# Tuning a minibinder against a helix-turn-helix regulator

The target was a helix-turn-helix transcriptional regulator from Bifidobacteriaceae, or possibly one domain of it. Its binding site centred on a helix bearing both charged and hydrophobic side chains, flanked by loops from either end of the chain.

Target sequence: MTTATISPKVAAQAESVSLQDIVTRNMKVAMTLRNVKQKDLANALGVDRSSISQKMTRRVAWSLEDIEKASDFFHVKPEALVAGHGFEPWTSGL

The binder had 64 residues, with two helices joined by a loop.

Starting binder: MSASELRTYIRFRLLTLRYFIRYMRMAKRGGLVDSKGRPLSDLSADVAWFLATEQAVDEIQRAA

The two are predicted to dock like this:
């Protein structure tokens, strides 16, 4: 990123970070660390791949059911997916 | 944790730190502006960490 103009998304997040923003980031981190693709997460949650894409781009909110199923899929406690400080794979069930 | 997962975790943590420092430098120098050109004063460290974390994971996913 240069020093010119930040995107509207970054500007909005610079003023506040919502719980949905936190969940989206934690989902991305979990997928990346476990090399999970959007299609794999969609299968695990029982939804279309397009639904996952919409949630990842913040067009559609994550439901409590999504968080529960994702926590089971990633073998973490549900609280790990809503943790404001970030996703910690070390806390999953230990 | 597999060796591959550990390597990815280390890369993720290093990229997060790099982007965090970049955001904090920009905030101190007044280099952050909104889309209308107004400066973003007072970028908090917590928000900078969130932005850096998401940018790091997005970069790793883009490379994958």
């Amino acid at each position: 990123m240069t020093t010119a103009t930040i995107s509207p998304k970054v500007a909005a997040q610079a003023e506040s970070v919502s719980l949905q923003d936190i969940v989206t980031r934690n989902m991305k981190v979990a997928m990346t660390l476990r090399n999970v693709k959007q299609k794999d997460l969609a299968n695990a949650l029982g939804v279309d791949r397009s639904s996952i894409s919409q949630k990842m781009t913040r067009r559609v909110a994550w439901s409590l059911e999504d968080i529960e199923k994702a926590s089971d899929f990633f073998h973490v406690k549900p609280e790990a997916l809503v943790a404001g400080h970030g996703f910690e794979p070390w806390t999953s069930g230990l | 944790m597999s060796a591959s997962e550990l390597r990815t975790y280390i890369r993720f943590r290093l990229l997060t730190l790099r982007y965090f420092i970049r955001y904090m430098r920009m905030a101190k120098r007044g280099g952050l502006v909104d889309s209308k050109g107004r400066p973003l004063s007072d970028l908090s460290a917590d928000v900078a960490w969130f932005l850096a974390t998401e940018q790091a994971v997005d970069e790793i996913q883009r490379a994958a």

All structures here were computed, and every effect on binding was a prediction drawn from them, not a measurement. A script chose the substitutions, building each variant on the best design so far, called the incumbent.

## The binder's second helix

Val47→Glu replaced a binder side chain that rested on the target's Ala14 and Val17. Adding it was predicted to weaken binding. Glu47 kept the alanine contact but lost the valine, suggesting that a carboxylate suited this small hydrophobic patch poorly.

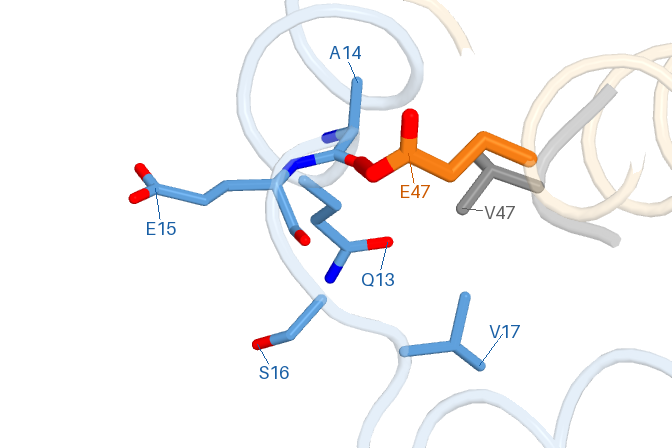
Val47→Glu near target Ala14 and Val17, with the old side chain gray, the new one orange and target residues blue. The close-ups each come from a single predicted structure, whose polar contacts are dashed; the description keeps to bonds found in a majority of the models.

Phe50→Asp/Asp58→Ala changed a ring lying against target Gln13, Val17, Asp21 and Arg25, and an acid paired with target Lys28. It yielded a binder predicted to grip far less firmly, with no reliable placement on the target. Losing either the aromatic surface or the salt bridge could have been responsible.

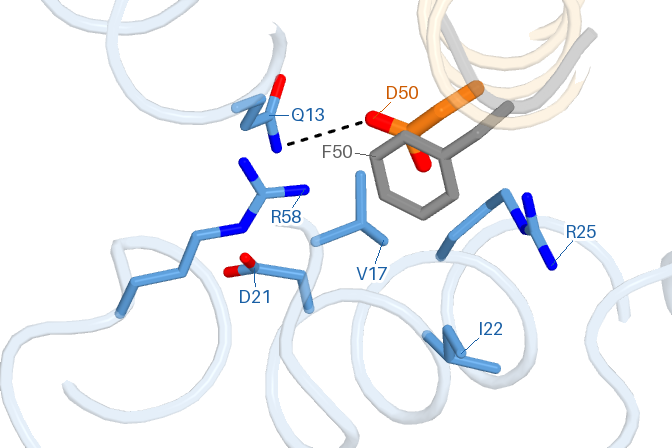
Phe50→Asp among target Gln13, Val17, Asp21 and Arg25.

Gln61→Glu altered an amide that hydrogen-bonded to the target's Thr32 and the backbone of its Lys28. With it in place, the binder was predicted to outperform the starting design, and it became the incumbent. Glu61 only grazed Thr32, while binder Met1 reached target Pro89 and binder Trp49 packed against target His85 and hydrogen-bonded to its backbone. Those distant gains may have mattered, since the local contacts did not explain the improvement.

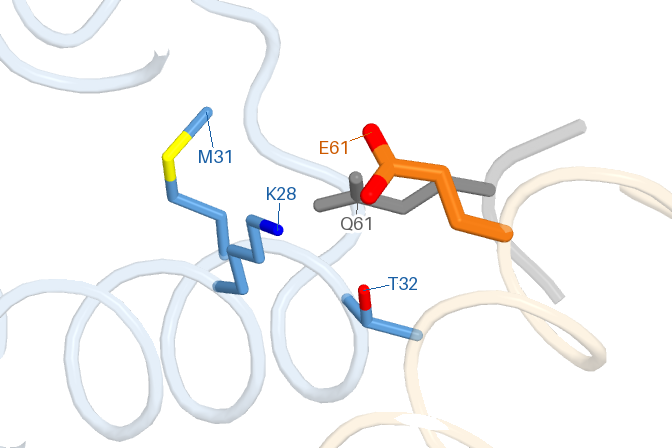
Gln61→Glu beside target Lys28, Met31 and Thr32.

## Contacts with the target's terminal loops

Tyr9→Asn/Arg29→Val/Glu61→His removed a ring that met target Leu33, Pro89 and Trp90, along with side chains that brushed target Met1 and Thr32, respectively. Predicted binding went sharply downward, and no dependable complex emerged. The tyrosine's lost packing was a plausible cause, though it was not tested alone.

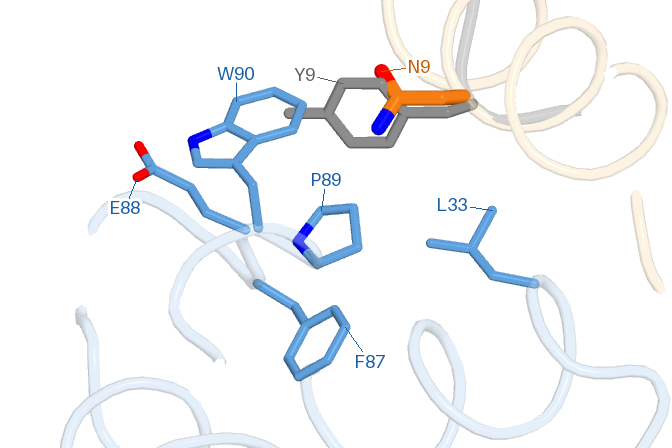
Tyr9→Asn, with the variant laid onto the earlier design's pose, near target Leu33, Pro89 and Trp90.

Leu40→Ile/Val47→Arg changed the binder loop's contact with target Ile6 and the valine on target Ala14 and Val17. Modelled binding trailed far behind the incumbent's, and the binder's position was uncertain. A long, charged arginine seemed more disruptive than a rebranched leucine, but the pair could not settle that.

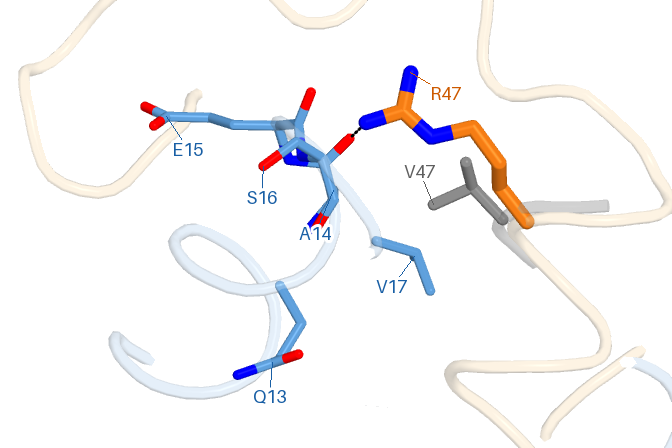
Val47→Arg beside target Ala14, Glu15 and Val17.

Val47→Arg/Glu61→Gln replaced the same valine and the glutamate that skimmed target Thr32. The predicted call was much weaker binding. Gln61 recovered its hydrogen bonds, and Arg47 bonded to the backbone of target Ala14 and Glu15 but left Val17. The new polar contacts apparently did not repay the lost packing, although undoing the helpful Glu61 may also have cost something.

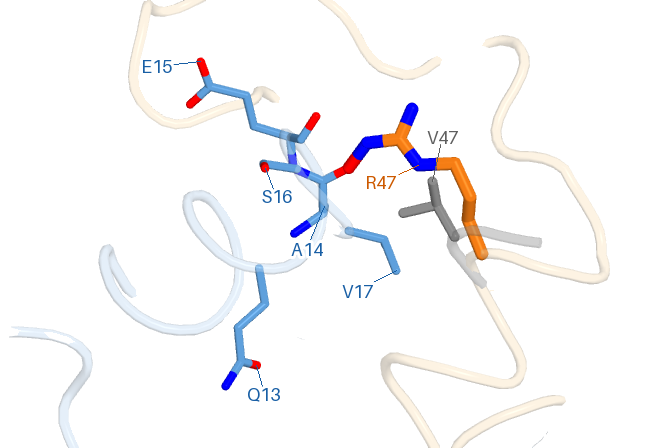
Val47→Arg along the target stretch from Gln13 to Val17.

Leu51→Phe enlarged a residue nestled against target Val10, Gln13 and Ala14. Adding it was expected to make binding far weaker. Phe51 kept those neighbours, while other binder residues lost packing against target Thr3, Gln13 and His85. The rigid ring may have disturbed the fit, but the contacts offered no clear explanation.

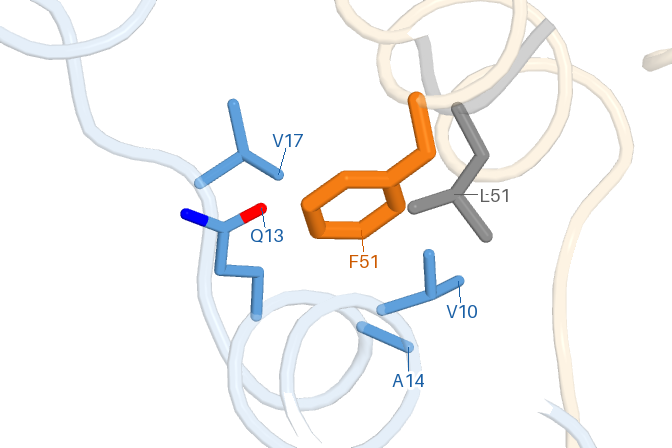
Leu51→Phe against target Val10, Gln13 and Ala14.

## The connecting loop and the helices around it

Gly31→Arg/Val47→Arg replaced a glycine lying loosely by target Thr3 and Ala4, plus the valine on target Ala14 and Val17. The resulting binder had a far weaker predicted grip and no well-defined bound position. Arg47 was the recurring suspect, though never isolated against an incumbent.

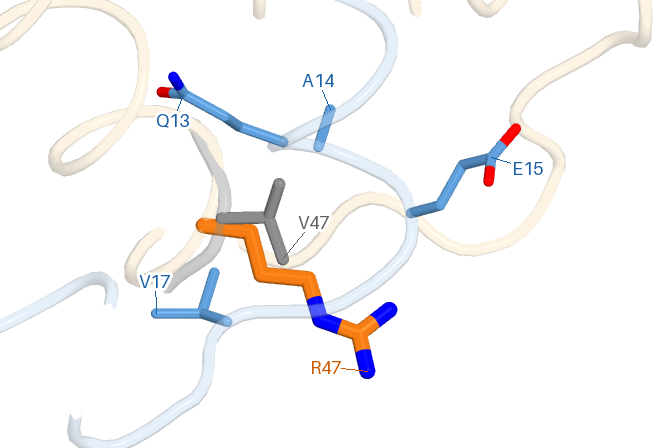
Val47→Arg near target Gln13, Ala14, Glu15 and Val17.

Asp34→Asn neutralized a loop residue in faint contact with target Ala11. With it in place, predicted binding roughly matched the incumbent's, so it was not kept. Asn34 packed against and hydrogen-bonded to target Glu15, a gain perhaps offset by lost packing on target Thr3 and Gln13.

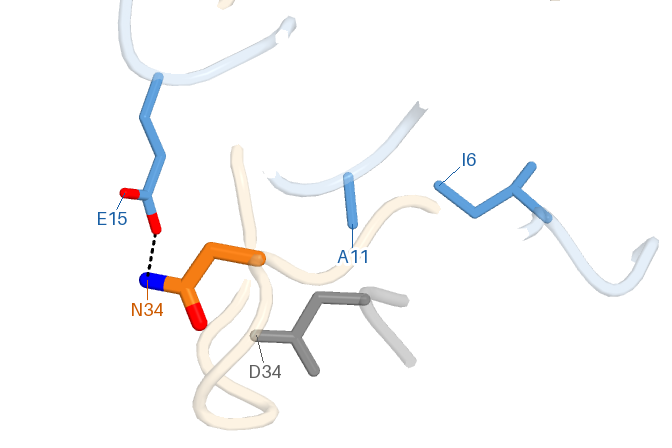
Asp34→Asn with target Ile6, Ala11 and Glu15.

Leu51→Phe/Asp58→Leu changed the leucine on target Val10, Gln13 and Ala14, and the acid that bridged to target Lys28. Computed binding fell steeply, leaving no trustworthy arrangement to inspect. Phe51 had been very costly alone, so any further cost from losing the salt bridge was unknown.

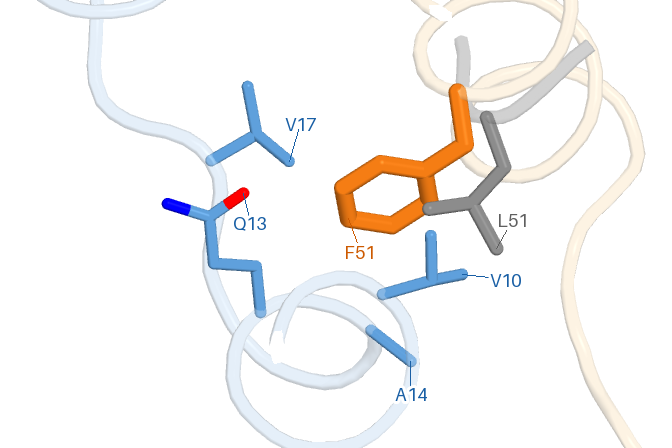
Leu51→Phe among target Val10, Gln13, Ala14 and Val17.

Val33→Trp/Thr53→Asp replaced a valine against target Thr3 and Thr5, and a threonine hydrogen-bonded to target Arg25. Predicted binding resembled that of the incumbent, which stayed. Asp53 formed a salt bridge with that arginine, whereas Trp33 found no lasting partner and binder Trp49 stopped packing against target His85. Gains and losses may have cancelled.

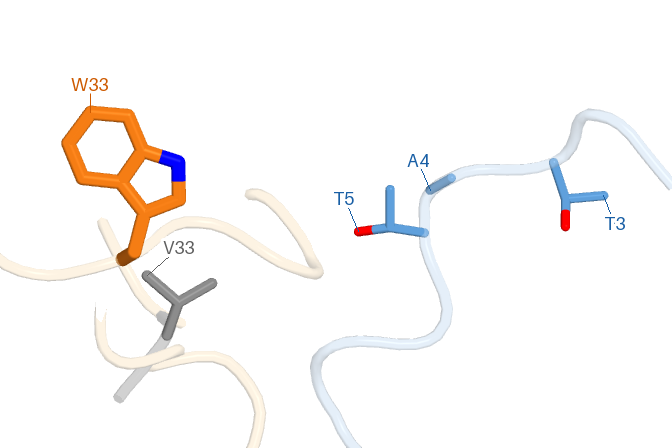
Val33→Trp near target Thr3, Ala4 and Thr5.

Arg29→Val/Leu43→Val/Phe50→Gly altered a glancing contact with target Met1, a leucine on target Ala14, and the ring spanning target Gln13, Val17, Asp21, Ile22 and Arg25. The prediction was greatly reduced binding, without a settled complex. Glycine could supply none of the ring's packing, a likely contributor among the three changes.

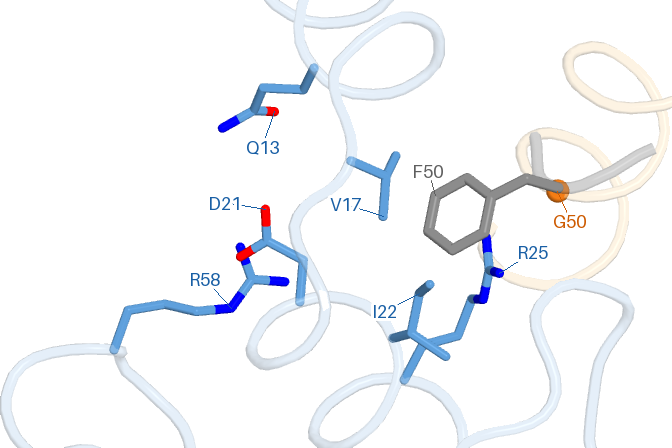
Phe50→Gly amid target Val17, Asp21, Ile22 and Arg25.

Gly31→Gln put a side chain on the glycine at the fringe of target Thr3 and Ala4. Adding it was predicted to make little difference, and it was not carried forward. Gln31 remained just as peripheral, which probably explained why.

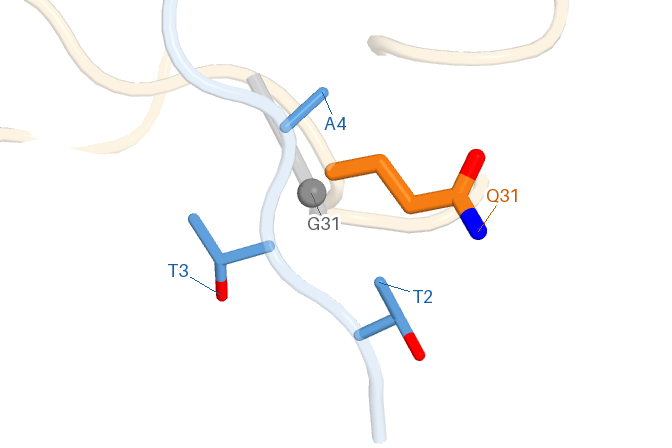
Gly31→Gln beside target Thr2, Thr3 and Ala4.

## Along the target's helix

Glu5→Val/Tyr9→Ile/Val33→Gly changed a light contact with target Leu33 and Arg34, the ring on target Leu33, Pro89 and Trp90, and the valine on target Thr3 and Thr5. It yielded a binder modelled to hold far less firmly, with no reliable docking. Tyr9 was again a suspect, though a more flexible loop could also have hurt.

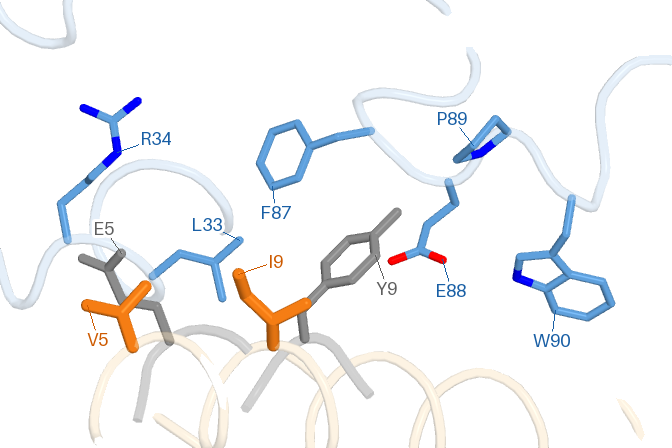
Tyr9→Ile and Glu5→Val near target Leu33, Arg34, Pro89 and Trp90.

Leu32→Met/Phe50→Met/Glu54→Tyr replaced a leucine on target Ile6, the ring between target Val17 and Arg25, and an acid salt-bridged to target Lys28 and Arg58. With these in place, the binder was predicted to underperform badly and could not be placed with confidence. Methionine lacks a flat ring and tyrosine a negative charge, so either loss might have contributed.

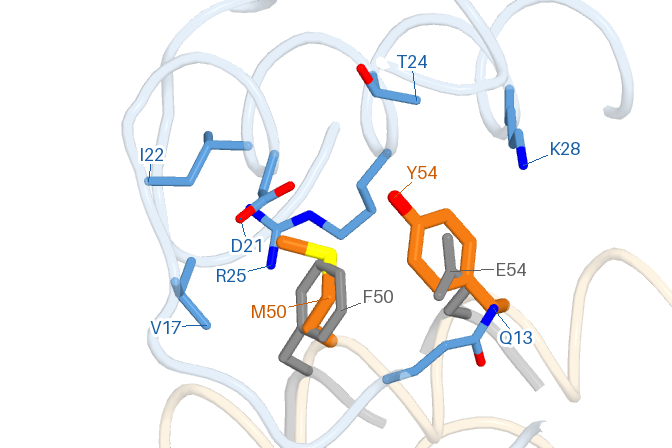
Phe50→Met and Glu54→Tyr facing target Val17, Asp21, Arg25 and Lys28.

Phe12→Tyr/Glu61→Gln added a hydroxyl to the ring on target Val29 and reverted the glutamate that grazed target Thr32. Predicted binding moved upward, making this the incumbent. Tyr12 touched both Val29 and Leu33 of the target, and Gln61 again hydrogen-bonded to Thr32. Only Tyr12 now distinguished the binder from the lower-ranked starting design, which pointed to the tyrosine as helpful, perhaps through broader packing.

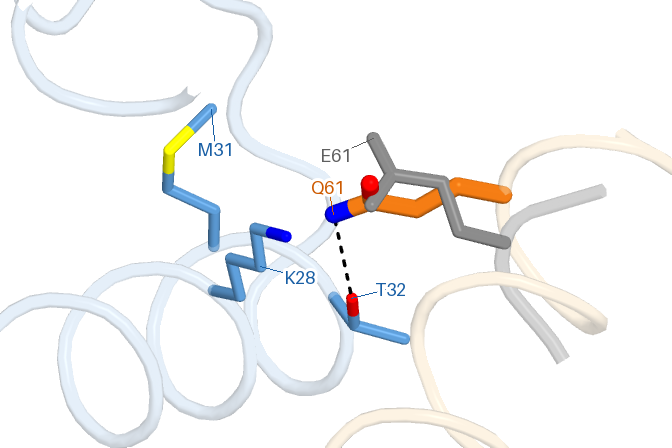
Glu61→Gln next to target Lys28, Met31 and Thr32.

## The edges of the interface

Gly31→Arg/Val33→Leu/Val47→Arg changed a glycine brushing target Ala4, a valine brushing target Ile6 and Ala11, and the valine seated on target Val17. Its predicted binding trailed the incumbent's. Arg31 and Leu33 reached target Thr3 and Thr5, while Arg47 exchanged target Val17 for Glu15. As before, giving up that hydrophobic contact was a plausible cost.

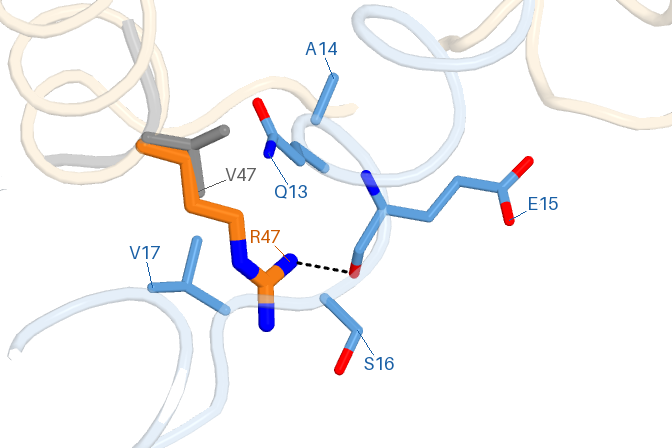
Val47→Arg alongside target Glu15, Ser16 and Val17.

Gly31→Tyr/Gln61→Tyr replaced the glycine near target Ala4 and the glutamine bonded to target Thr32. The computed call was reduced binding. Tyr31 stayed marginal, while Tyr61 lay against target Lys28 and Met31 and hydrogen-bonded to target Gln38. Binder Glu54 lost its salt bridge to Lys28 and binder Val57 its packing on Thr32, so the bulkier Tyr61 may have unsettled its neighbours.

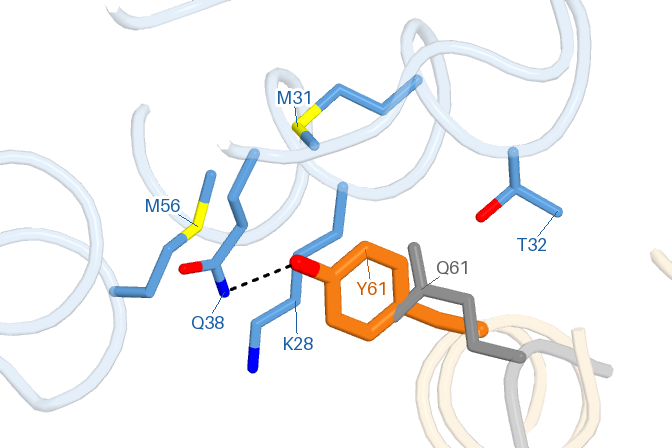
Gln61→Tyr among target Lys28, Met31, Thr32 and Gln38.

Gly31→Arg/Asp34→Asn/Leu40→Ile changed the glycine by target Ala4, an acid close to the similarly charged target Glu15, and a leucine on target Ala14. Adding these was predicted to tighten binding, and all three were kept. The binder shifted: Arg31 hydrogen-bonded to the backbone of target Pro8 and paired backbone to backbone with target Val10. Asn34 hydrogen-bonded to Glu15, and Ile40 packed against it.

Relieved repulsion and a better-seated loop were plausible reasons, but no single substitution earned the credit. Asn34 had been neutral on an earlier incumbent, and the other two had previously appeared only alongside Arg47.

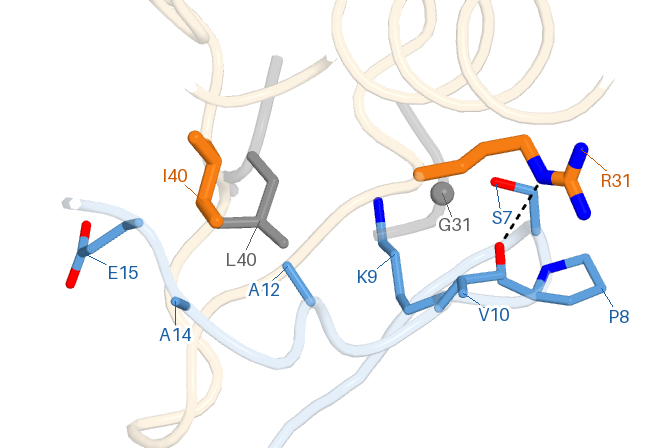
Gly31→Arg and Leu40→Ile with target Pro8, Val10, Ala14 and Glu15.

## The whole interface

That variant was the best overall, with predicted binding far better than the starting design's. It carried Phe12→Tyr/Gly31→Arg/Asp34→Asn/Leu40→Ile, with position 61 back at glutamine.

Final binder: MSASELRTYIRYRLLTLRYFIRYMRMAKRGRLVNSKGRPISDLSADVAWFLATEQAVDEIQRAA

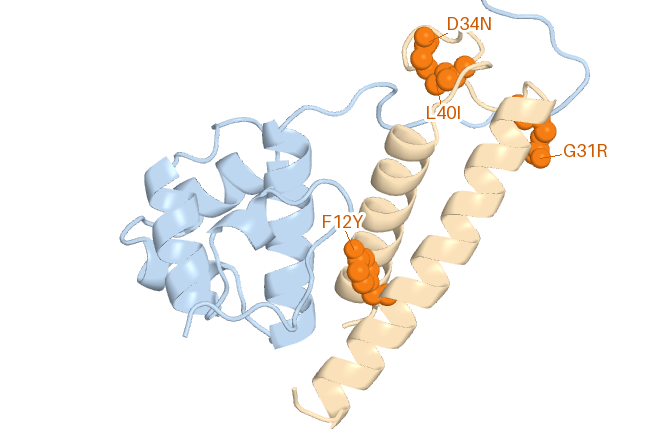
The final complex, with the target pale blue, the binder pale orange and side chains that differ from the start as orange spheres.

On the binder's second helix, the predictions favored compact Val47 against target Val17, aliphatic Leu51 by target Gln13, and aromatic Phe50 across target Val17, Asp21 and Arg25. They also favored keeping acids at 54 and 58, facing the positive patch formed by target Lys28 and Arg58. On the first helix, they favored Tyr12 on target Val29 and Tyr9 against target Leu33, Pro89 and Trp90. The evidence for binder positions 9, 50, 54 and 58 came only from combined substitutions.

In the connecting loop, the predictions favored Arg31, Asn34 and Ile40 together, providing backbone pairing with the target's N-terminal loop and uncharged partners for its Glu15. Binder position 61 accommodated glutamine or glutamate. The changes to avoid, by these predictions, were a charge at 47, phenylalanine at 51 and, less certainly, tyrosine at 61 or removal of the rings at 9 and 50.